The target is a MliC family protein from Silvimonas.

Target sequence: MLHLAQKALVTGLLALPALAWATPEQINGRYECANGQAFTVQSNAEMSHVRIRYAYRILDLAQTPVASGAAWGDGEWLWHSKGADSFLEHDGNMIAFECHKVAD

Starting nanobody, numbered sequentially along the chain: QVQLVESGGGLVQAGGSLRLSCAASGYTFSEYNMGWYRQAPGKERELVAGISAIGGSTYYADSVKGRFTISRDNAKNTVYLQMNSLKPEDTAVYYCAAGKFRRGSADYWGQGTQVTVSS

Predicted starting complex, target first:
């Protein structure tokens, strides 16, 4: 019963492959920010959730609608990414400015 | 040729206010993050405030949060820093910066404007 509704929604969205050139490998990794903050990002396969390790915190964030780019949040924390640029907010206050994934 | 020109610095008493301006030219202003850095004598340059090209979201260092406000006017290619409730600790040269920001580094920098807050 619950599984049928979830499967139908997920399956219907997979028909947009032109927007799905992104993979977890493209966003997973360490990020460094202009204000000296740093964190790591690890997404699930669907990129509907990310786990962010920031300081000694673990943030489990779900994808959230935004006008441009992509964002993940839990009502307190928000990670917003567009192209190579991103930022991290807590309670609507940006705490990490201009964050970029670093090479290995 | 990219230019960033700061103005609005000066001498002000503690508790006072100043508004800094940074006029930008030579690049597509709306596509870059903009920021204000400051450097006091003997200290490292620090990012004080930033404004993101992603939706105009703003960043403030803890030391200025609630007192300083960054804004941008894309029609005038200008970024502003409104500084209220100024403290002697805010005394520094303030620099406008554009582009990628990391640990005191940016693509383009202004020449700086002095802000001096007397007690």
């Amino acid at each position: 019963m619950l599984h049928l509704a979830q499967k139908a929604l997920v399956t219907g969205l997979l028909a947009l492959p032109a927007l799905a050139w992104a993979t977890p490998e493209q966003i997973n990794g360490r990020y460094e920010c202009a204000n000296g903050q740093a964190f790591t990002v690890q997404s699930n396969a669907e990129m509907s959730h990310v786990r962010i390790r920031y300081a000694y915190r673990i943030l489990d964030l779900a994808q959230t609608p935004v006008a441009s780019g992509a964002a993940w949040g839990d009502g307190e924390w928000l990670w917003h990414s567009k192209g190579a640029d991103s930022f991290l907010e807590h309670d609507g206050n940006m705490i990490a400015f201009e964050c970029h994934k670093v090479a290995d | 040729q990219v230019q960033l020109v700061e103005s609005g610095g000066g001498l002000v008493q503690a508790g006072g206010s100043l508004r800094l301006s940074c006029a930008a030219s030579g690049y597509t202003f709306s596509e870059y993050n903009m920021g204000w850095y400051r450097q006091a004598p003997g200290k490292e340059r620090e990012l004080v405030a930033g404004i993101s090209a992603i939706g105009g979201s703003t960043y403030y260092a803890d030391s200025v949060k609630g007192r300083f406000t960054i804004s941008r006017d894309n029609a005038k290619n200008t970024v502003y820093l409104q500084m209220n409730s100024l403290k002697p600790e805010d005394t520094a040269v303030y620099y406008c910066a554009a582009g990628k920001f990391r640990r005191g580094s940016a693509d383009y920098w202004g020449q700086g404007t002095q802000v001096t807050v007397s007690s």

All structures and binding effects described here come from computation rather than measurement.

## Candidate 1: I51V

The binder's Ile51, in CDR2, only grazes target Phe97. Shortening it to valine makes the modelled interaction stronger, and I51V is carried forward. Val51 has the same marginal contact, so the contacts do not explain the gain.

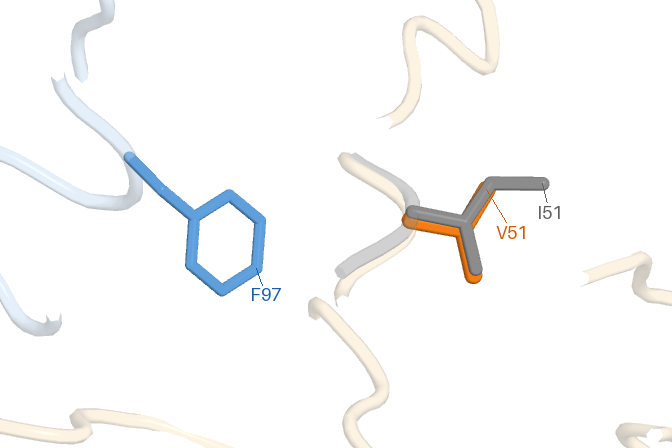
I51V beside target Phe97, with the old side chain in gray, the new one in orange and target residues in blue. These views use one predicted model apiece and draw its polar contacts as dashes; the discussion ignores those that don't recur across predictions.

## Candidate 2: F101G

In CDR3, Phe101 rests against target Ala34 and Glu98 and makes a backbone hydrogen bond to the latter. Replacing it with glycine is predicted to destabilize the complex greatly, so Phe101 stays. The candidate cannot be placed reliably on the target, perhaps because the loop, as arranged here, depends on the ring for support.

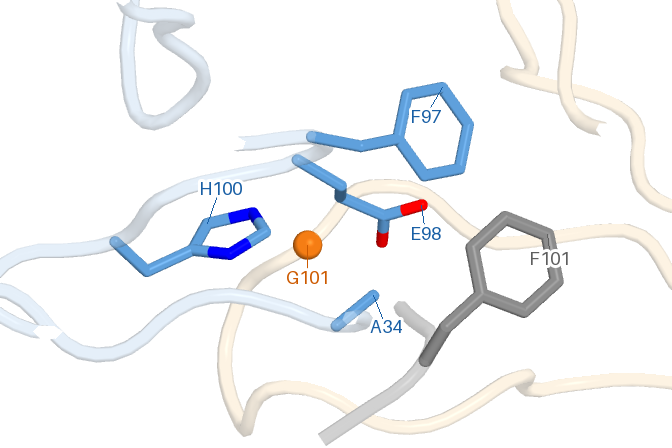
F101G overlaid on the earlier design's pose, with target Ala34, Phe97, Glu98 and His100.

## Candidate 3: I54V

This replacement trims a carbon from Ile54, a CDR2 residue nestled against target His80, Lys82, Asp85 and Phe87. The modelled interface deteriorates sharply, and isoleucine is retained. No dependable binding geometry emerges, which suggests that the full side chain is needed to cover this patch of the target's strands.

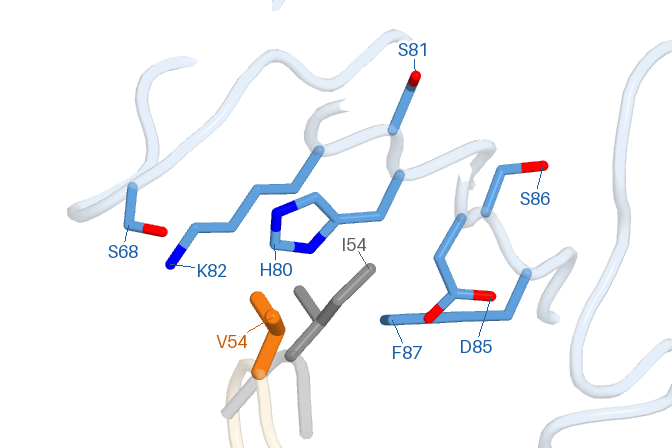
I54V among target residues including His80, Lys82, Asp85 and Phe87.

## Candidate 4: R102I

Arg102 in CDR3 makes only glancing contact with target His100. With isoleucine in its place, the modelled interaction gets much weaker, and the running best stands. The binder's position becomes uncertain. So faint a contact hardly explains this, though a branched hydrophobic residue may suit the loop less than a flexible, charged one.

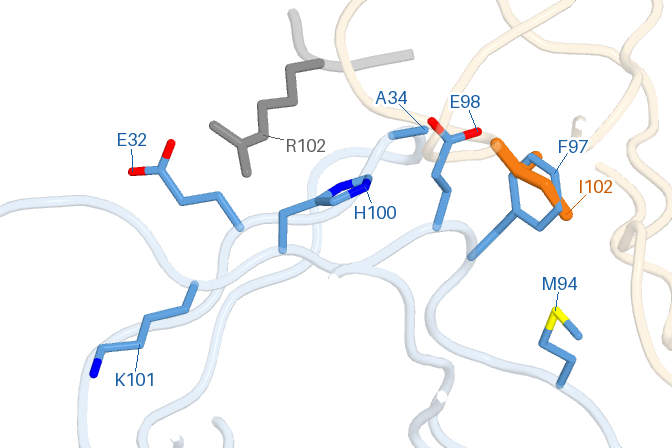
R102I superimposed on the earlier design's pose, near target residues including Glu32, Glu98 and His100.

## Candidate 5: G99R

Arginine replaces Gly99, a CDR3 residue that just brushes target Glu98. The change is predicted to destabilize the complex and is dropped. Arg99 does lie against Glu98, but binder Asn33 loses its packing with target Phe97. That loss may outweigh any benefit of bringing opposite charges together.

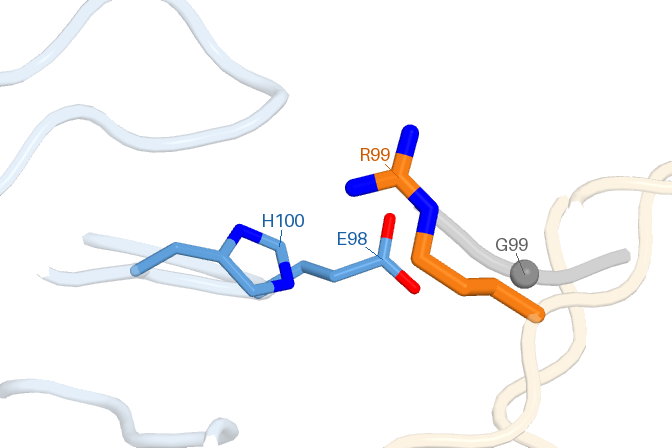
G99R with target Glu98 and His100.

## Candidate 6: G55T

Gly55 in CDR2 has no consistent contact with the target, and here it becomes threonine. The modelled interface improves, so G55T joins I51V in the running best. Thr55 sits against target His80 and Phe87, while binder Ser57 gives up its packing on Phe87. The gain probably comes from extending the surface that neighbouring Ile54 already covers.

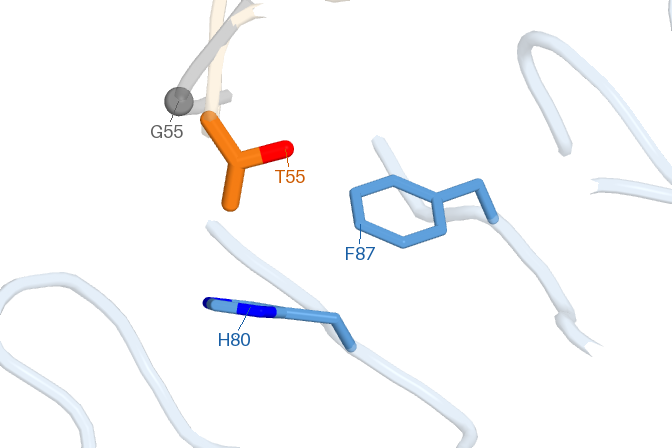
G55T with target His80 and Phe87.

## Candidate 7: F101G

Glycine again replaces CDR3's Phe101, now in a binder carrying Thr55, where the phenylalanine only skims target Glu98 and His100. This time the modelled interaction gets stronger, and F101G is kept. Gly101 lightly contacts target Ala84, Asp85, Glu98, Cys99 and His100. With the ring no longer well seated, removing it may cost little and let the loop settle. The same replacement can thus have opposite predicted effects in different backgrounds.

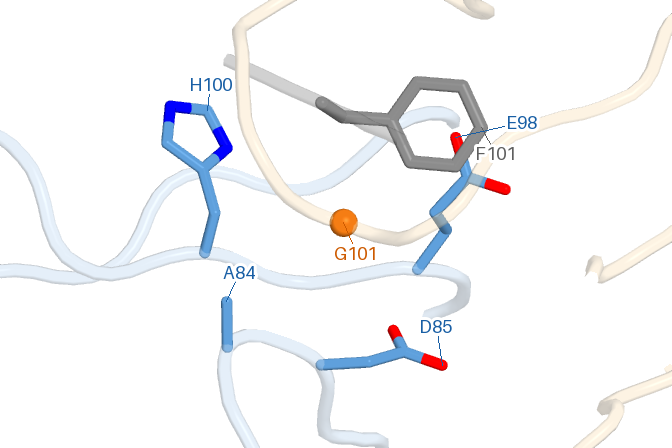
F101G with the old binder laid onto the new pose, showing target Ala84, Asp85, Glu98 and His100.

## Candidate 8: G104E

Gly104 in CDR3, at the fringe of target His100, becomes glutamate. The modelled interaction is essentially unchanged, and the replacement is not adopted. Glu104 remains just as peripheral, so its charge apparently finds no useful partner.

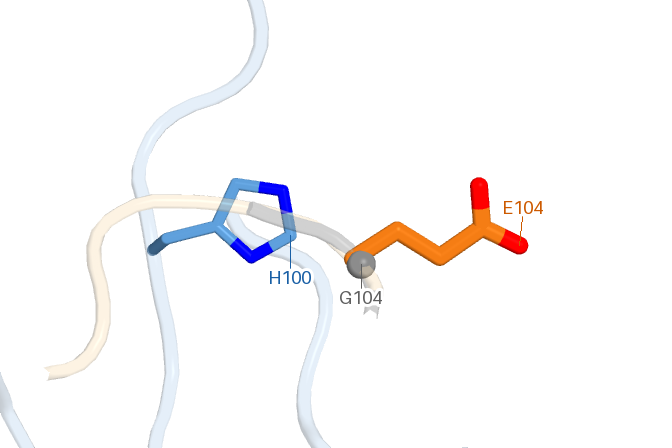
G104E beside target His100.

## Candidate 9: G104S

The same binder glycine, with its faint contact to target His100, now becomes serine. The predicted stability of the complex stays about level, and Gly104 remains. Ser104 grazes target Glu32 as well as His100, probably too lightly to matter.

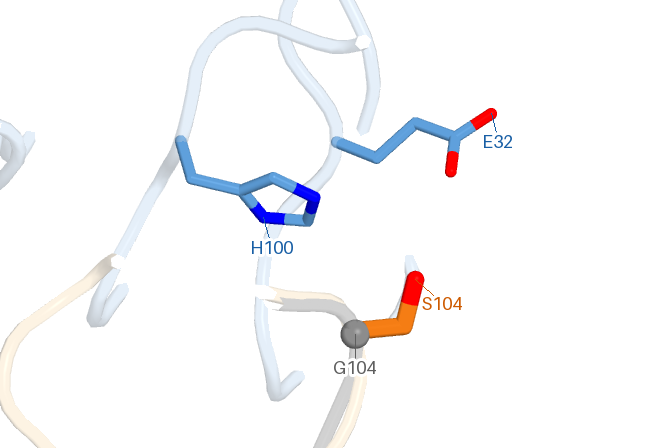
G104S with target Glu32 and His100.

## Candidate 10: G50Q

Glutamine is introduced at Gly50, a CDR2 position just within reach of target Phe97. The modelled interface deteriorates severely, leaving the running best as it is. No reliable arrangement of the complex is found. A plausible reading is that a long polar side chain has no room beside Phe97, which binder Asn33, Leu47 and Tyr59 already surround.

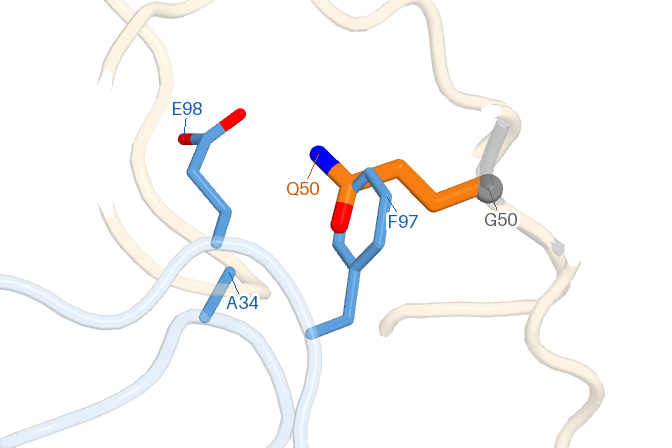
G50Q overlaid on the earlier design's pose, with target Ala34, Phe97 and Glu98.

## Candidate 11: S52Y

Ser52 in CDR2 lies against target Phe87. Exchanging it for tyrosine is predicted to destabilize the complex heavily, so serine stays. The binder no longer has a well-defined placement. Although aromatic rings can stack favorably, tyrosine is probably too bulky for a spot where serine already reaches the target.

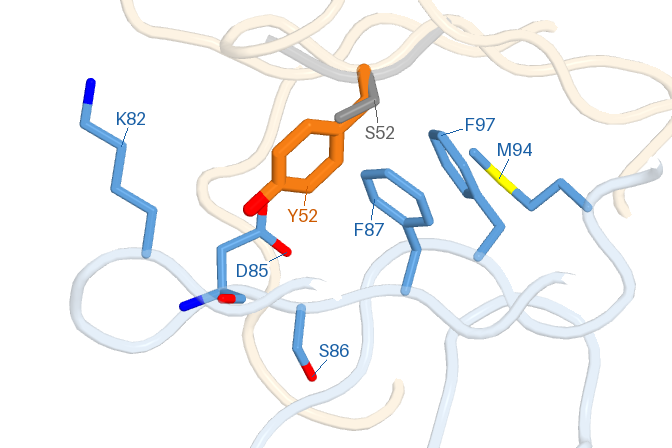
S52Y set onto the earlier design's pose, with target residues including Asp85, Phe87 and Phe97.

## Candidate 12: G101M

Methionine replaces CDR3's Gly101, which loosely borders target Ala84, Asp85, Glu98, Cys99 and His100. The modelled interaction gets weaker, and glycine is retained. Yet Met101 presses against target Phe97 and Glu98, with a backbone hydrogen bond to Glu98. Binder Lys100 also gains contact with target His100, and the backbones of binder Arg103 and target Ala34 form a hydrogen bond. These gains do not explain the result; the loop may pay a conformational price to make them.

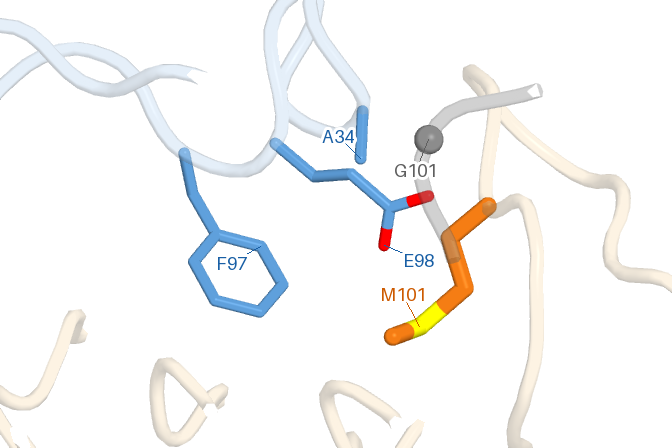
G101M with the old binder laid onto the new pose, showing target Ala34, Phe97 and Glu98.

## Candidate 13: S57E

In the running best, Ser57 of CDR2 forms a hydrogen bond with target Glu89. Glutamate at this position makes the modelled interaction far weaker and is discarded. The candidate has no trustworthy bound position, likely because a small hydrogen bond donor gives way to a larger, negative group that repels Glu89.

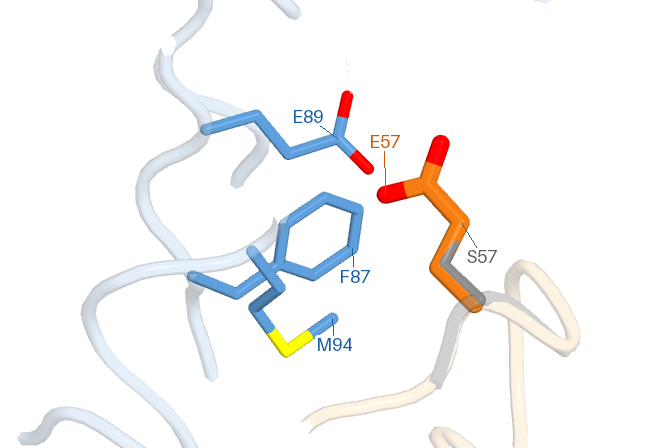
S57E superimposed on the earlier design's pose, with target Phe87, Glu89 and Met94.

## Candidate 14: G101A

Alanine adds a methyl group to binder Gly101, whose light contacts span target Ala84, Asp85 and Glu98 through His100. The modelled interface deteriorates greatly, so Gly101 stays. The binder shifts on the target, and Ala101 only brushes Glu98 and His100. Since the larger methionine does less harm, size alone cannot be the cause. The loop may favor a backbone shape accessible to glycine, with methionine partly compensating through contacts that alanine cannot make.

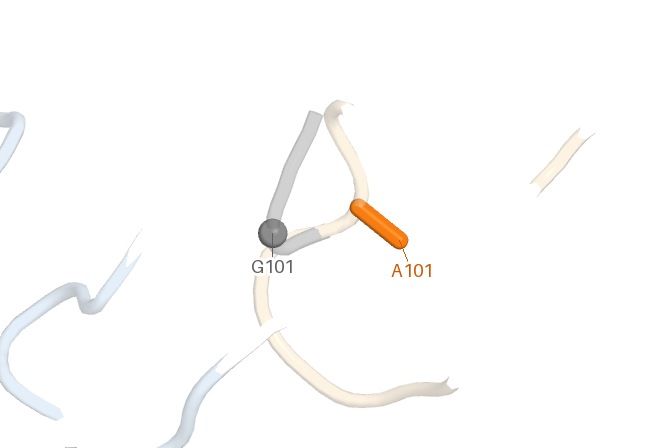
G101A with the old binder laid onto the new pose and no target residue near enough to draw.

## Candidate 15: N33T

Asn33 in CDR1 hydrogen-bonds to target Asp85 and Glu98 and rests against Phe97 and Glu98. Threonine here is predicted to destabilize the complex strongly, and the running best is unchanged. Thr33 keeps the packing and the bond to Asp85, and binder Ile54 gains contact with target Ser86, but the bond to Glu98 disappears. Asparagine's amide seems able to bridge the acidic residues in a way the shorter threonine cannot.

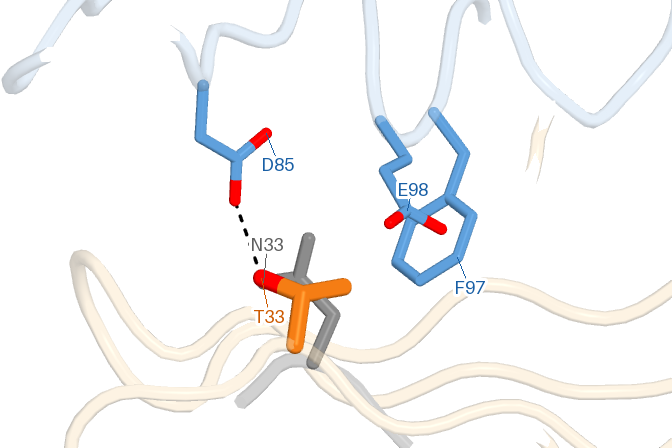
N33T with target Asp85, Phe97 and Glu98.

## Candidate 16: T58V

Thr58 in CDR2, in marginal contact with target Met94, becomes the similarly shaped valine. The modelled interface is about as good as before, and threonine is kept. Val58 touches Met94 just as lightly, suggesting that the hydroxyl contributes little.

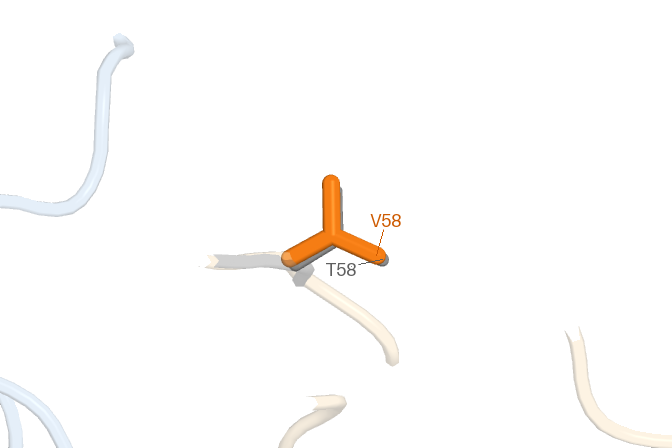
T58V, with no target residue close enough to be shown.

## The resulting design

The best design overall is candidate 7, carrying I51V+G55T+F101G. Its modelled interaction is much stronger than that of the starting nanobody, and its interface is predicted with confidence.

Final sequence: QVQLVESGGGLVQAGGSLRLSCAASGYTFSEYNMGWYRQAPGKERELVAGVSAITGSTYYADSVKGRFTISRDNAKNTVYLQMNSLKPEDTAVYYCAAGKGRRGSADYWGQGTQVTVSS

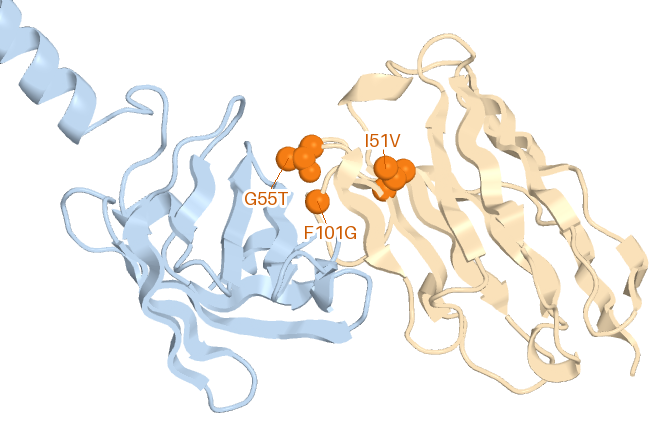
The whole final complex, with the target in pale blue, the binder in pale orange and the positions changed by I51V+G55T+F101G as orange spheres.

## What this target wants from a binder

The predictions favor close coverage of target Phe87 and Phe97, supported by well-placed hydrogen bonds. Around Phe87, the binder does best with a small Ser52, a full-length hydrophobic Ile54 and a compact Thr55, the latter pair also reaching target His80. Around Phe97, the binder's aliphatic Leu47 and aromatic Tyr59 supply packing, although neither is varied here. The polar links run from the amide-bearing binder Asn33 to target Asp85 and Glu98, and from binder Ser57 to target Glu89. A backbone hydrogen bond also joins binder Arg103 to target His100.

Binder positions with little direct contact matter too. The models prefer valine at 51, glycine at 50 and 99, and arginine at 102, while glycine at 101 is favored only once Thr55 is present. Positions 58 and 104 tolerate the replacements tried, without benefit.

The predictions argue against bulk at binder positions 50 and 52, shorter side chains at 33 and 54, and a negative charge at 57. They also caution against adding CDR3 contacts for their own sake, since closer packing at 99 or 101 can come with a weaker modelled interaction.